Researcher: This site puts acidic and basic side chains right beside hydrophobic ones on a β-sheet, so an antibody has to cover greasy surface without stranding a charge. The target is a DUF1797 family protein from Lactobacillaceae, and the binder is an Fv, numbered sequentially along each chain.

Target: MMKSKLIPIIKRLQAMTLAKDAHDQRREFTAYGVYVCEVIYRQSENEFIIVRNREQEQLVFDDLDLAAIEIFNCLYDFYESF

Starting Fv: VH: EVQLQQSGAELVKPGASVKLSCTASGFTSTRNFSHWVKQRPEQGLEWIGRIDMENGDTRYDPKFQGKATITADTSSNSAYLQVSSLTSEDTAVYYCARHLRGKFGMIYWGQGTSVTVSS VL: DIQMTQTTSSLSASLGDRVTISCRASQDIIRFLNWYQQKPDGTVKLLIYYSNNLQSGVPSRFSGSGSGTDYSLTISNLEQEDVATYFCQQDYRLPRTFGGGTKLEIK

This is the structural model for those sequences.
Amino acid sequence: MMKSKLIPIIKRLQAMTLAKDAHDQRREFTAYGVYVCEVIYRQSENEFIIVRNREQEQLVFDDLDLAAIEIFNCLYDFYESF
Amino acid sequence: EVQLQQSGAELVKPGASVKLSCTASGFTSTRNFSHWVKQRPEQGLEWIGRIDMENGDTRYDPKFQGKATITADTSSNSAYLQVSSLTSEDTAVYYCARHLRGKFGMIYWGQGTSVTVSS
Amino acid sequence: DIQMTQTTSSLSASLGDRVTISCRASQDIIRFLNWYQQKPDGTVKLLIYYSNNLQSGVPSRFSGSGSGTDYSLTISNLEQEDVATYFCQQDYRLPRTFGGGTKLEIK
């Protein structure tokens, strides 16, 4: 069975939309134990903020699928740099 | 250029209600939030609440629940603040401001509307 | 509610000075911190968003910094037009809350 790398990301983002705790609204994404990006969910706007390069770039999405695609791309850009 | 034009100053009696307006020009998108902010004389800024201009969802500071009502008219790009059961504590300048989706902060501000409650 | 504290309520400085205004949140706001300027005539404008991003049209002598609970606004080469009250505002949770303001005067 072919495994989707996008489905786990989508499930994490969906869980964030249901969280009521400050910790549950912030998740890091790593590859090989190294920080790649993080996502912050803003409940009041229903928006995802994706932060790359230790807060040097911020992208905002109000669409869960687009946010998941961006996280996917961040991880694959990192893998390609090897 | 974007401008937020607020309605004129109000002098009102205790116990009455007042409805303030804020009309935006220079953009037509509904993908934004209209906020209302109160400033009492010689005091700081106090967030009242906001309305989502796209879907009408409202959020209020609990201190203003039942006191303030925020509405919108998307066809005129306008937001409204009604303050009811007026007391001397409601004497203030009221600002409207717009927060655009995908951006941070209240980027556009109206000129403020002075409301004076006197007996 | 998240309390925002600006311990300095007024500040006096000379033209050309570098001034720093501090702001503290009662809890981690993970850089959801904006700075606003209110001129004496009541005009309000956004200066800095998300802790350290300069809003379009704002002079580069303004800068912001901070993370966690501690944030600051720096004004370099102070000009007469910078006479104003400066407010920090957390943008992390509802209700949105402002600091008490820091009034800047030229001596």

Modeller: The structures and binding effects here are all model predictions, and experiments might show something different.

Researcher: What does VL Y92L do in CDR-L3?

Modeller: It outperforms the starting design in silico and becomes the reference. Tyr92 only grazes target Ala22, and leucine only grazes target Arg42. Elsewhere, VL Arg31 loses its packing and salt bridge with target Glu55, and VL Arg96 loses its hydrogen bond to target Ser44. These contacts don't explain the gain.

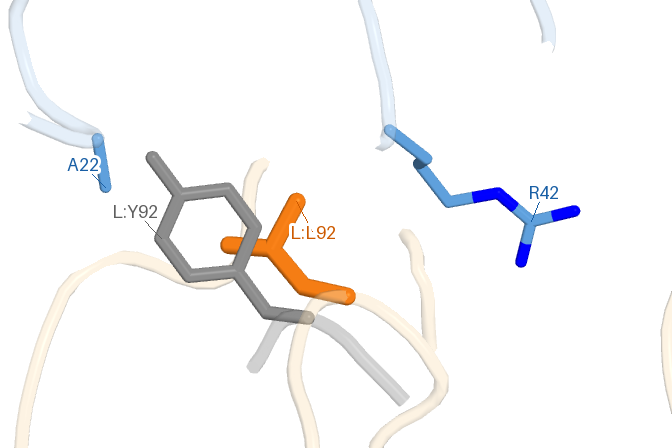
VL Y92L near target Ala22 and Arg42, with the old side chain gray, the new one orange and target residues blue. Each close-up shows one of several predicted models, with close polar atoms joined by dashes; the text follows the consensus of the predictions, so the two can differ.

Researcher: And VH R101K, in CDR-H3?

Modeller: This mutant underperforms the reference in silico. Arg101 forms a salt bridge with target Glu47 and a hydrogen bond to the backbone of target Glu45, whereas lysine just brushes Glu47. The charge is the same, so what is missing is probably arginine's reach and its several hydrogen-bond donors.

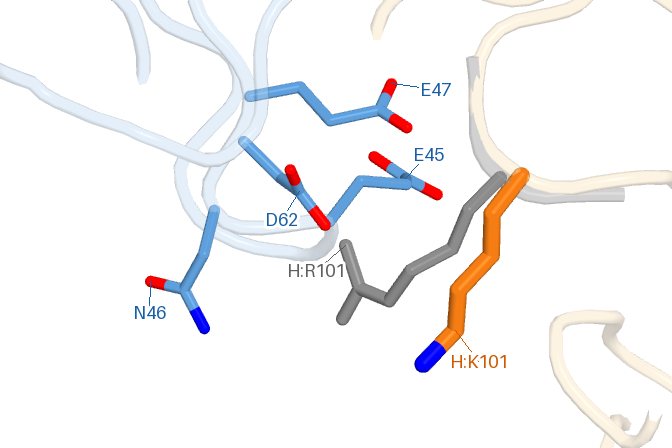
VH R101K with target Glu45, Asn46, Glu47 and Asp62.

Researcher: What about the same substitution in CDR-L3, VL R93K?

Modeller: It comes out about level in silico, so the reference stands. Arg93 rests against target Ala22, and lysine touches it more lightly. With no salt bridge at stake, the exact shape of the charged group seems to matter little.

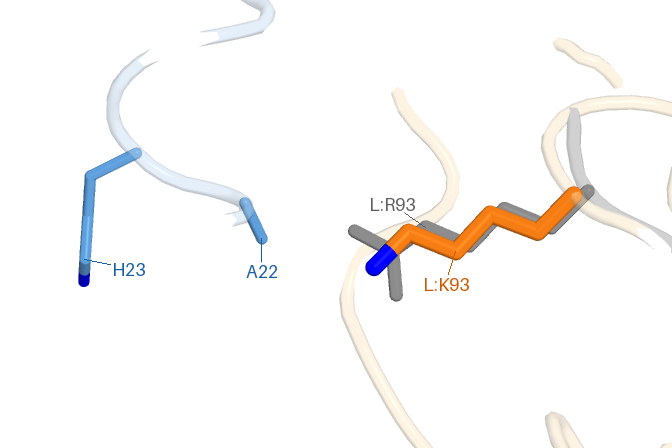
VL R93K beside target Ala22 and His23.

Researcher: How does VH R101P fare?

Modeller: It underperforms in silico and is set aside. Proline gives up the links to target Glu45 and Glu47, keeping only faint contact with the latter. The salt bridge from VH Arg31 to target Asp62 also goes, as does a hydrogen bond from VL Asn53 to target Gln58. Proline may constrain the loop, but losing arginine's bonds could be reason enough.

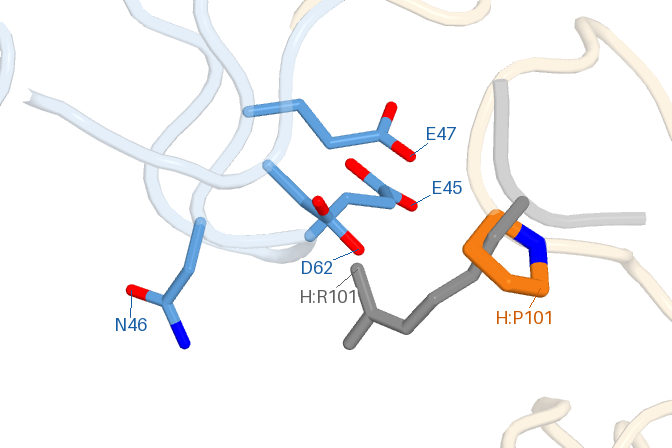
VH R101P with target Glu45, Asn46, Glu47 and Asp62.

Researcher: And one position along, VH G102E?

Modeller: The mutant roughly ties with the reference in silico and isn't kept. In the reference, Gly102 has only glancing contact with target Glu47 and Val60. The glutamate packs on Val60, and its backbone hydrogen-bonds to Glu47, but its negative charge sits close to target Asp62. VL Asn53 also lets go of target Gln58. The extra packing and the repulsion may cancel.

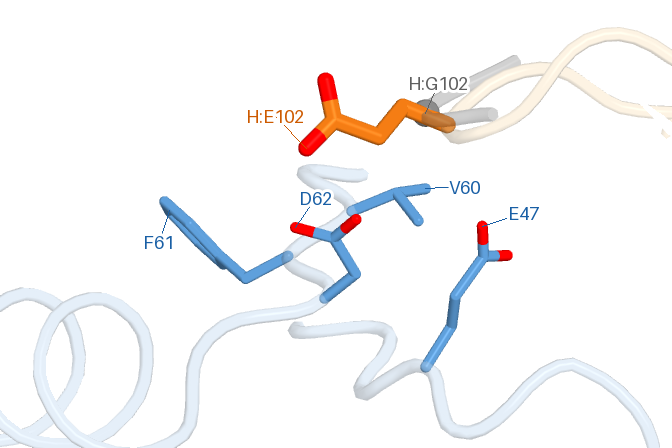
VH G102E among target Glu47, Val60, Phe61 and Asp62.

Researcher: What happens with VL D91W, in CDR-L3?

Modeller: It underperforms by a wide margin in silico, and we keep aspartate. Asp91 holds target Arg42 through both a salt bridge and a backbone hydrogen bond. The mutant cannot be placed on the target with confidence, so its contacts are unknown. Removing that arginine's counter-charge and adding a bulky ring could each contribute.

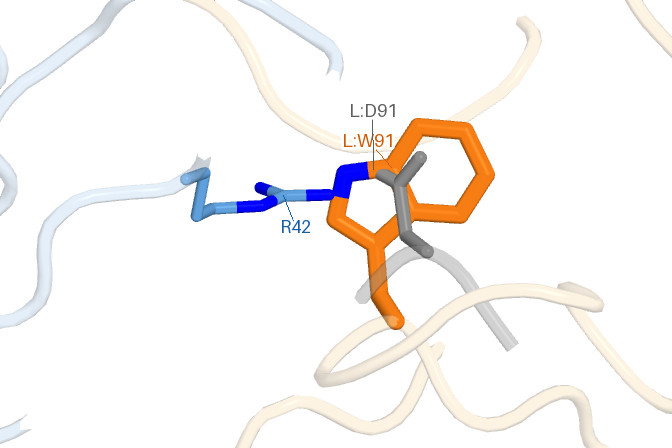
VL D91W and target Arg42.

Researcher: And tryptophan in CDR-L1, with VL I30W?

Modeller: That change outperforms the reference in silico and is carried forward with VL Y92L. Ile30 lies against target Arg26 and Ile40; tryptophan keeps both and also reaches target Ala22. A broad, flat ring suits hydrophobic side chains and the long stem of an arginine, so fuller coverage is the likely benefit.

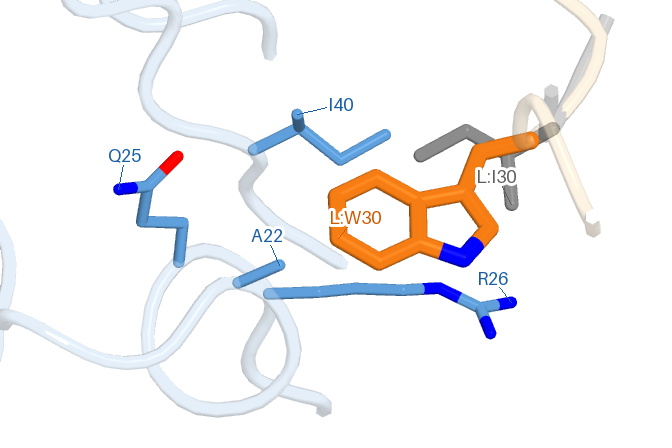
VL I30W with target Ala22, Gln25, Arg26 and Ile40.

Researcher: What does VH R31G do in CDR-H1?

Modeller: In silico it underperforms, so arginine stays. Its salt bridge to target Asp62 disappears, and glycine makes no lasting contact. VH Arg101 also loses its salt bridge to target Glu47. VL Tyr50 picks up packing on target Val51, but that apparently cannot make up for leaving the acidic patch less well paired.

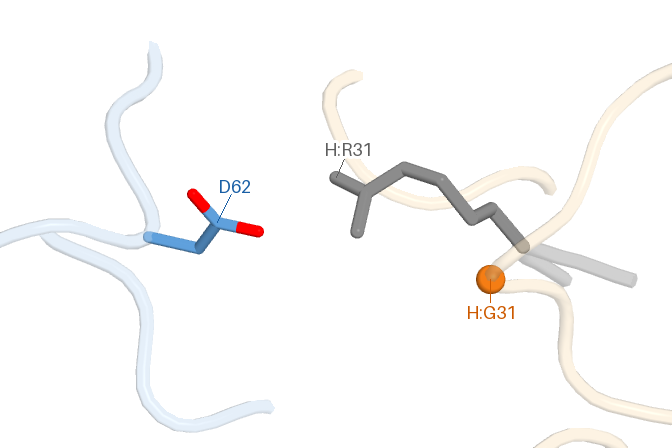
VH R31G and target Asp62.

Researcher: And the arginine in CDR-L1, with VL R31K?

Modeller: There is no clear difference in silico, and the reference stands. Neither arginine nor lysine stays in contact with the target here. The starting design's salt bridge to target Glu55 is already absent from the reference, so there is presumably little to lose.

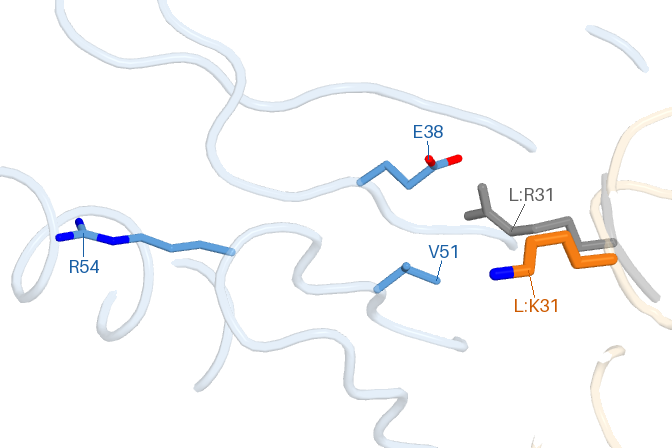
VL R31K with target Glu38, Val51 and Arg54.

Researcher: How about VL R96L, in CDR-L3?

Modeller: This one underperforms heavily in silico and is dropped. Arg96 sits near the like charge of target Arg42, but it also forms a salt bridge with target Glu45. Leucine makes no steady contact. VL Arg31 regains target Glu55, while VL Asn53 loses target Gln58. I infer that pairing Glu45 is worth much more than relieving the repulsion.

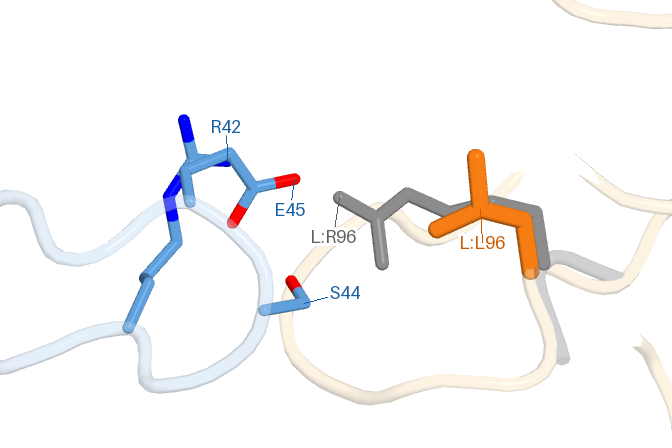
VL R96L with target Arg42, Ser44 and Glu45.

Researcher: Back in CDR-H3, what about VH G102L?

Modeller: The mutant outperforms in silico and becomes the reference. Gly102 at this stage offers a backbone hydrogen bond to target Glu47. Leucine preserves it and packs against target Glu47, Val60, Phe61 and Asp62. Since glutamate only ties here, the position seems to reward filling the space without bringing a negative charge up to Asp62.

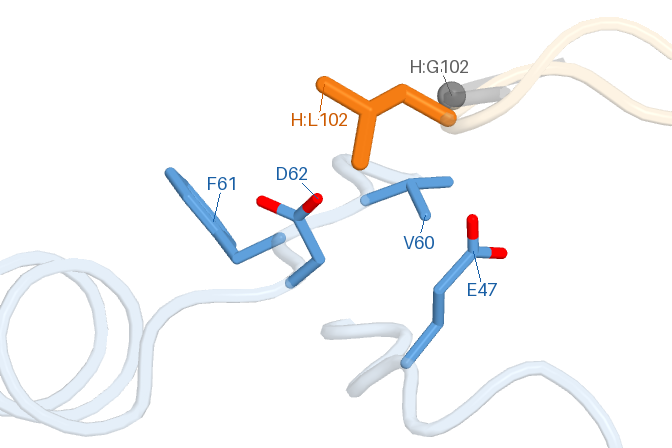
VH G102L among target Glu47, Val60, Phe61 and Asp62.

Researcher: What does VL Y50W do in CDR-L2?

Modeller: It performs about the same in silico, so tyrosine remains. Both rings lie on target Gln58, and tryptophan extends to target Val51. VH Phe104 also gains contact with target Arg42. More contact does not automatically bring a predicted advantage.

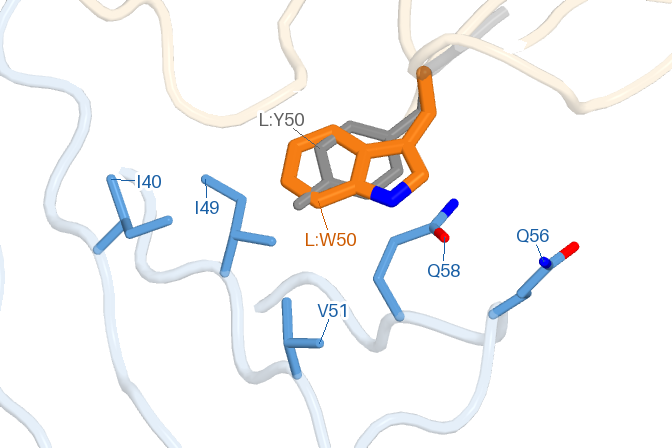
VL Y50W with target Ile40, Ile49, Val51, Gln56 and Gln58.

Researcher: And VH F104L, in CDR-H3?

Modeller: It roughly matches the reference in silico and isn't adopted. Phe104 covers target Ile49, Gln58 and Val60, while leucine keeps only Val60. VH Arg101 loses a salt bridge it has formed with target Asp62, and VH Leu102 stops packing on target Glu47. The contacts don't show why these losses cost so little.

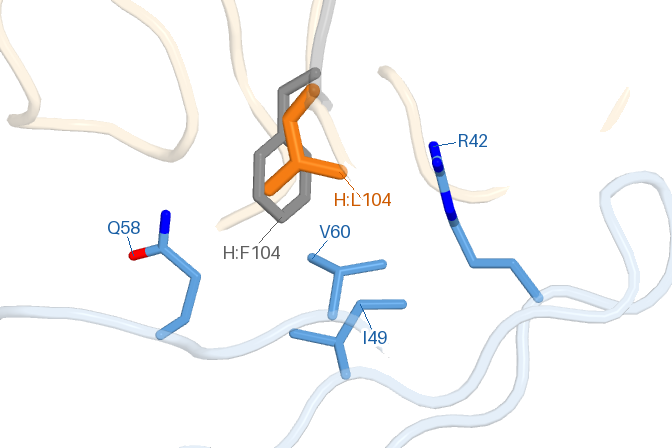
VH F104L with target Arg42, Ile49, Gln58 and Val60.

Researcher: How does VL R93K fare on the present reference?

Modeller: Again it is about even in silico, and arginine stays. This time lysine packs on target Ala22 and arginine only skims it. The pattern reverses with the same result, which suggests this contact carries little weight.

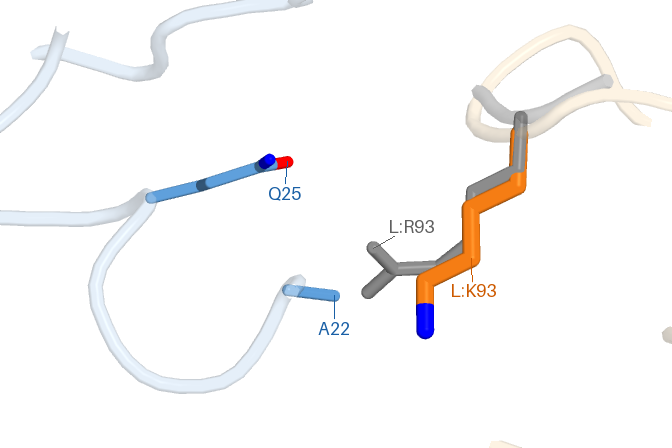
VL R93K beside target Ala22 and Gln25.

Researcher: What about VL F32S, in CDR-L1?

Modeller: In silico the two are comparable, and the reference is unchanged. Phe32 packs on target Ile40, Arg42 and Ile49, while serine has no steady contact, and VL Asp91 loses its backbone hydrogen bond to Arg42. However, the backbone of VH Lys103 now bonds to Arg42, VH Phe104 packs against it, and VL Arg96 regains target Ser44. These neighbours may compensate for the missing ring.

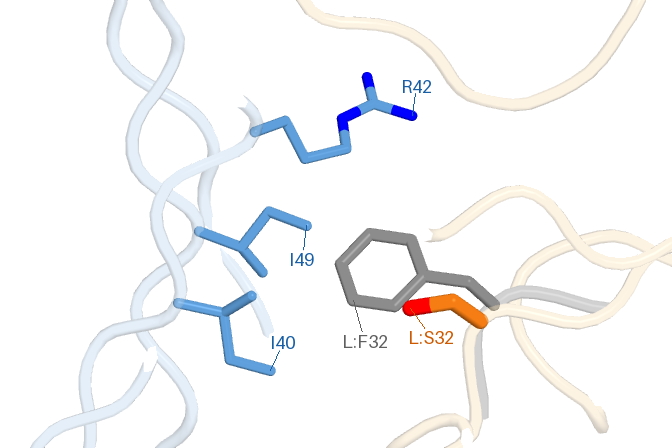
VL F32S with target Ile40, Arg42 and Ile49.

Researcher: And VH R101A?

Modeller: Alanine underperforms in silico, so Arg101 is retained. In this reference the arginine bridges to target Glu47 and Asp62, packs on Asp62 and bonds to the backbone of target Glu45. Alanine only brushes Glu47. VH Arg31 takes over the bond to Glu45 and VH Phe104 meets target Arg42, apparently without making up the loss. Lysine, proline and alanine all fall short, which points to arginine's particular bonding pattern.

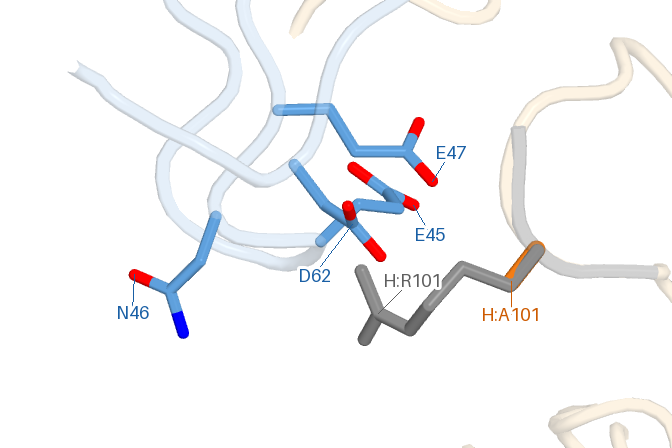
VH R101A with target Glu45, Asn46, Glu47 and Asp62.

Researcher: Which design comes out best overall?

Modeller: The one carrying VL Y92L/I30W and VH G102L. It far outperforms the starting design in silico, and its interface is predicted with confidence.

Final Fv: VH: EVQLQQSGAELVKPGASVKLSCTASGFTSTRNFSHWVKQRPEQGLEWIGRIDMENGDTRYDPKFQGKATITADTSSNSAYLQVSSLTSEDTAVYYCARHLRLKFGMIYWGQGTSVTVSS VL: DIQMTQTTSSLSASLGDRVTISCRASQDIWRFLNWYQQKPDGTVKLLIYYSNNLQSGVPSRFSGSGSGTDYSLTISNLEQEDVATYFCQQDLRLPRTFGGGTKLEIK

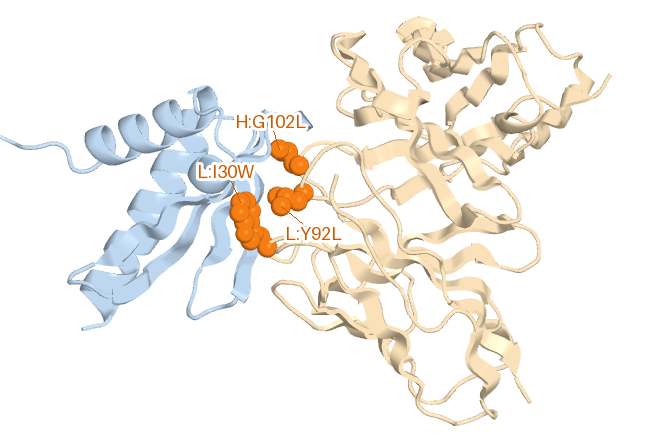
The final complex, with the target pale blue, the binder pale orange and the side chains that differ from the start as orange spheres.

Researcher: So what does this target want from a binder?

Modeller: The predictions favor keeping its charges paired. That means arginine at VH 101 for target Glu47, Asp62 and the Glu45 backbone, arginine at VH 31 for Asp62, arginine at VL 96 for Glu45, and aspartate at VL 91 for target Arg42.

Around those pairs they favor hydrophobic coverage: tryptophan at VL 30 over target Arg26 and Ile40, and leucine at VH 102 against target Val60 and Phe61. Leucine is also preferred to tyrosine at VL 92, for unclear reasons. VH Phe33 and His99 pack on target Glu45, and VH Arg50 and VL Leu94 meet target Ser44, though no mutant tests them. VL 31, 32, 50 and 93 and VH 104 each tolerate the one substitution tried, without gain.

The predictions argue against trading the paired charges for neutral side chains, treating lysine as a stand-in for VH Arg101, or expecting a gain from an acid placed beside target Asp62.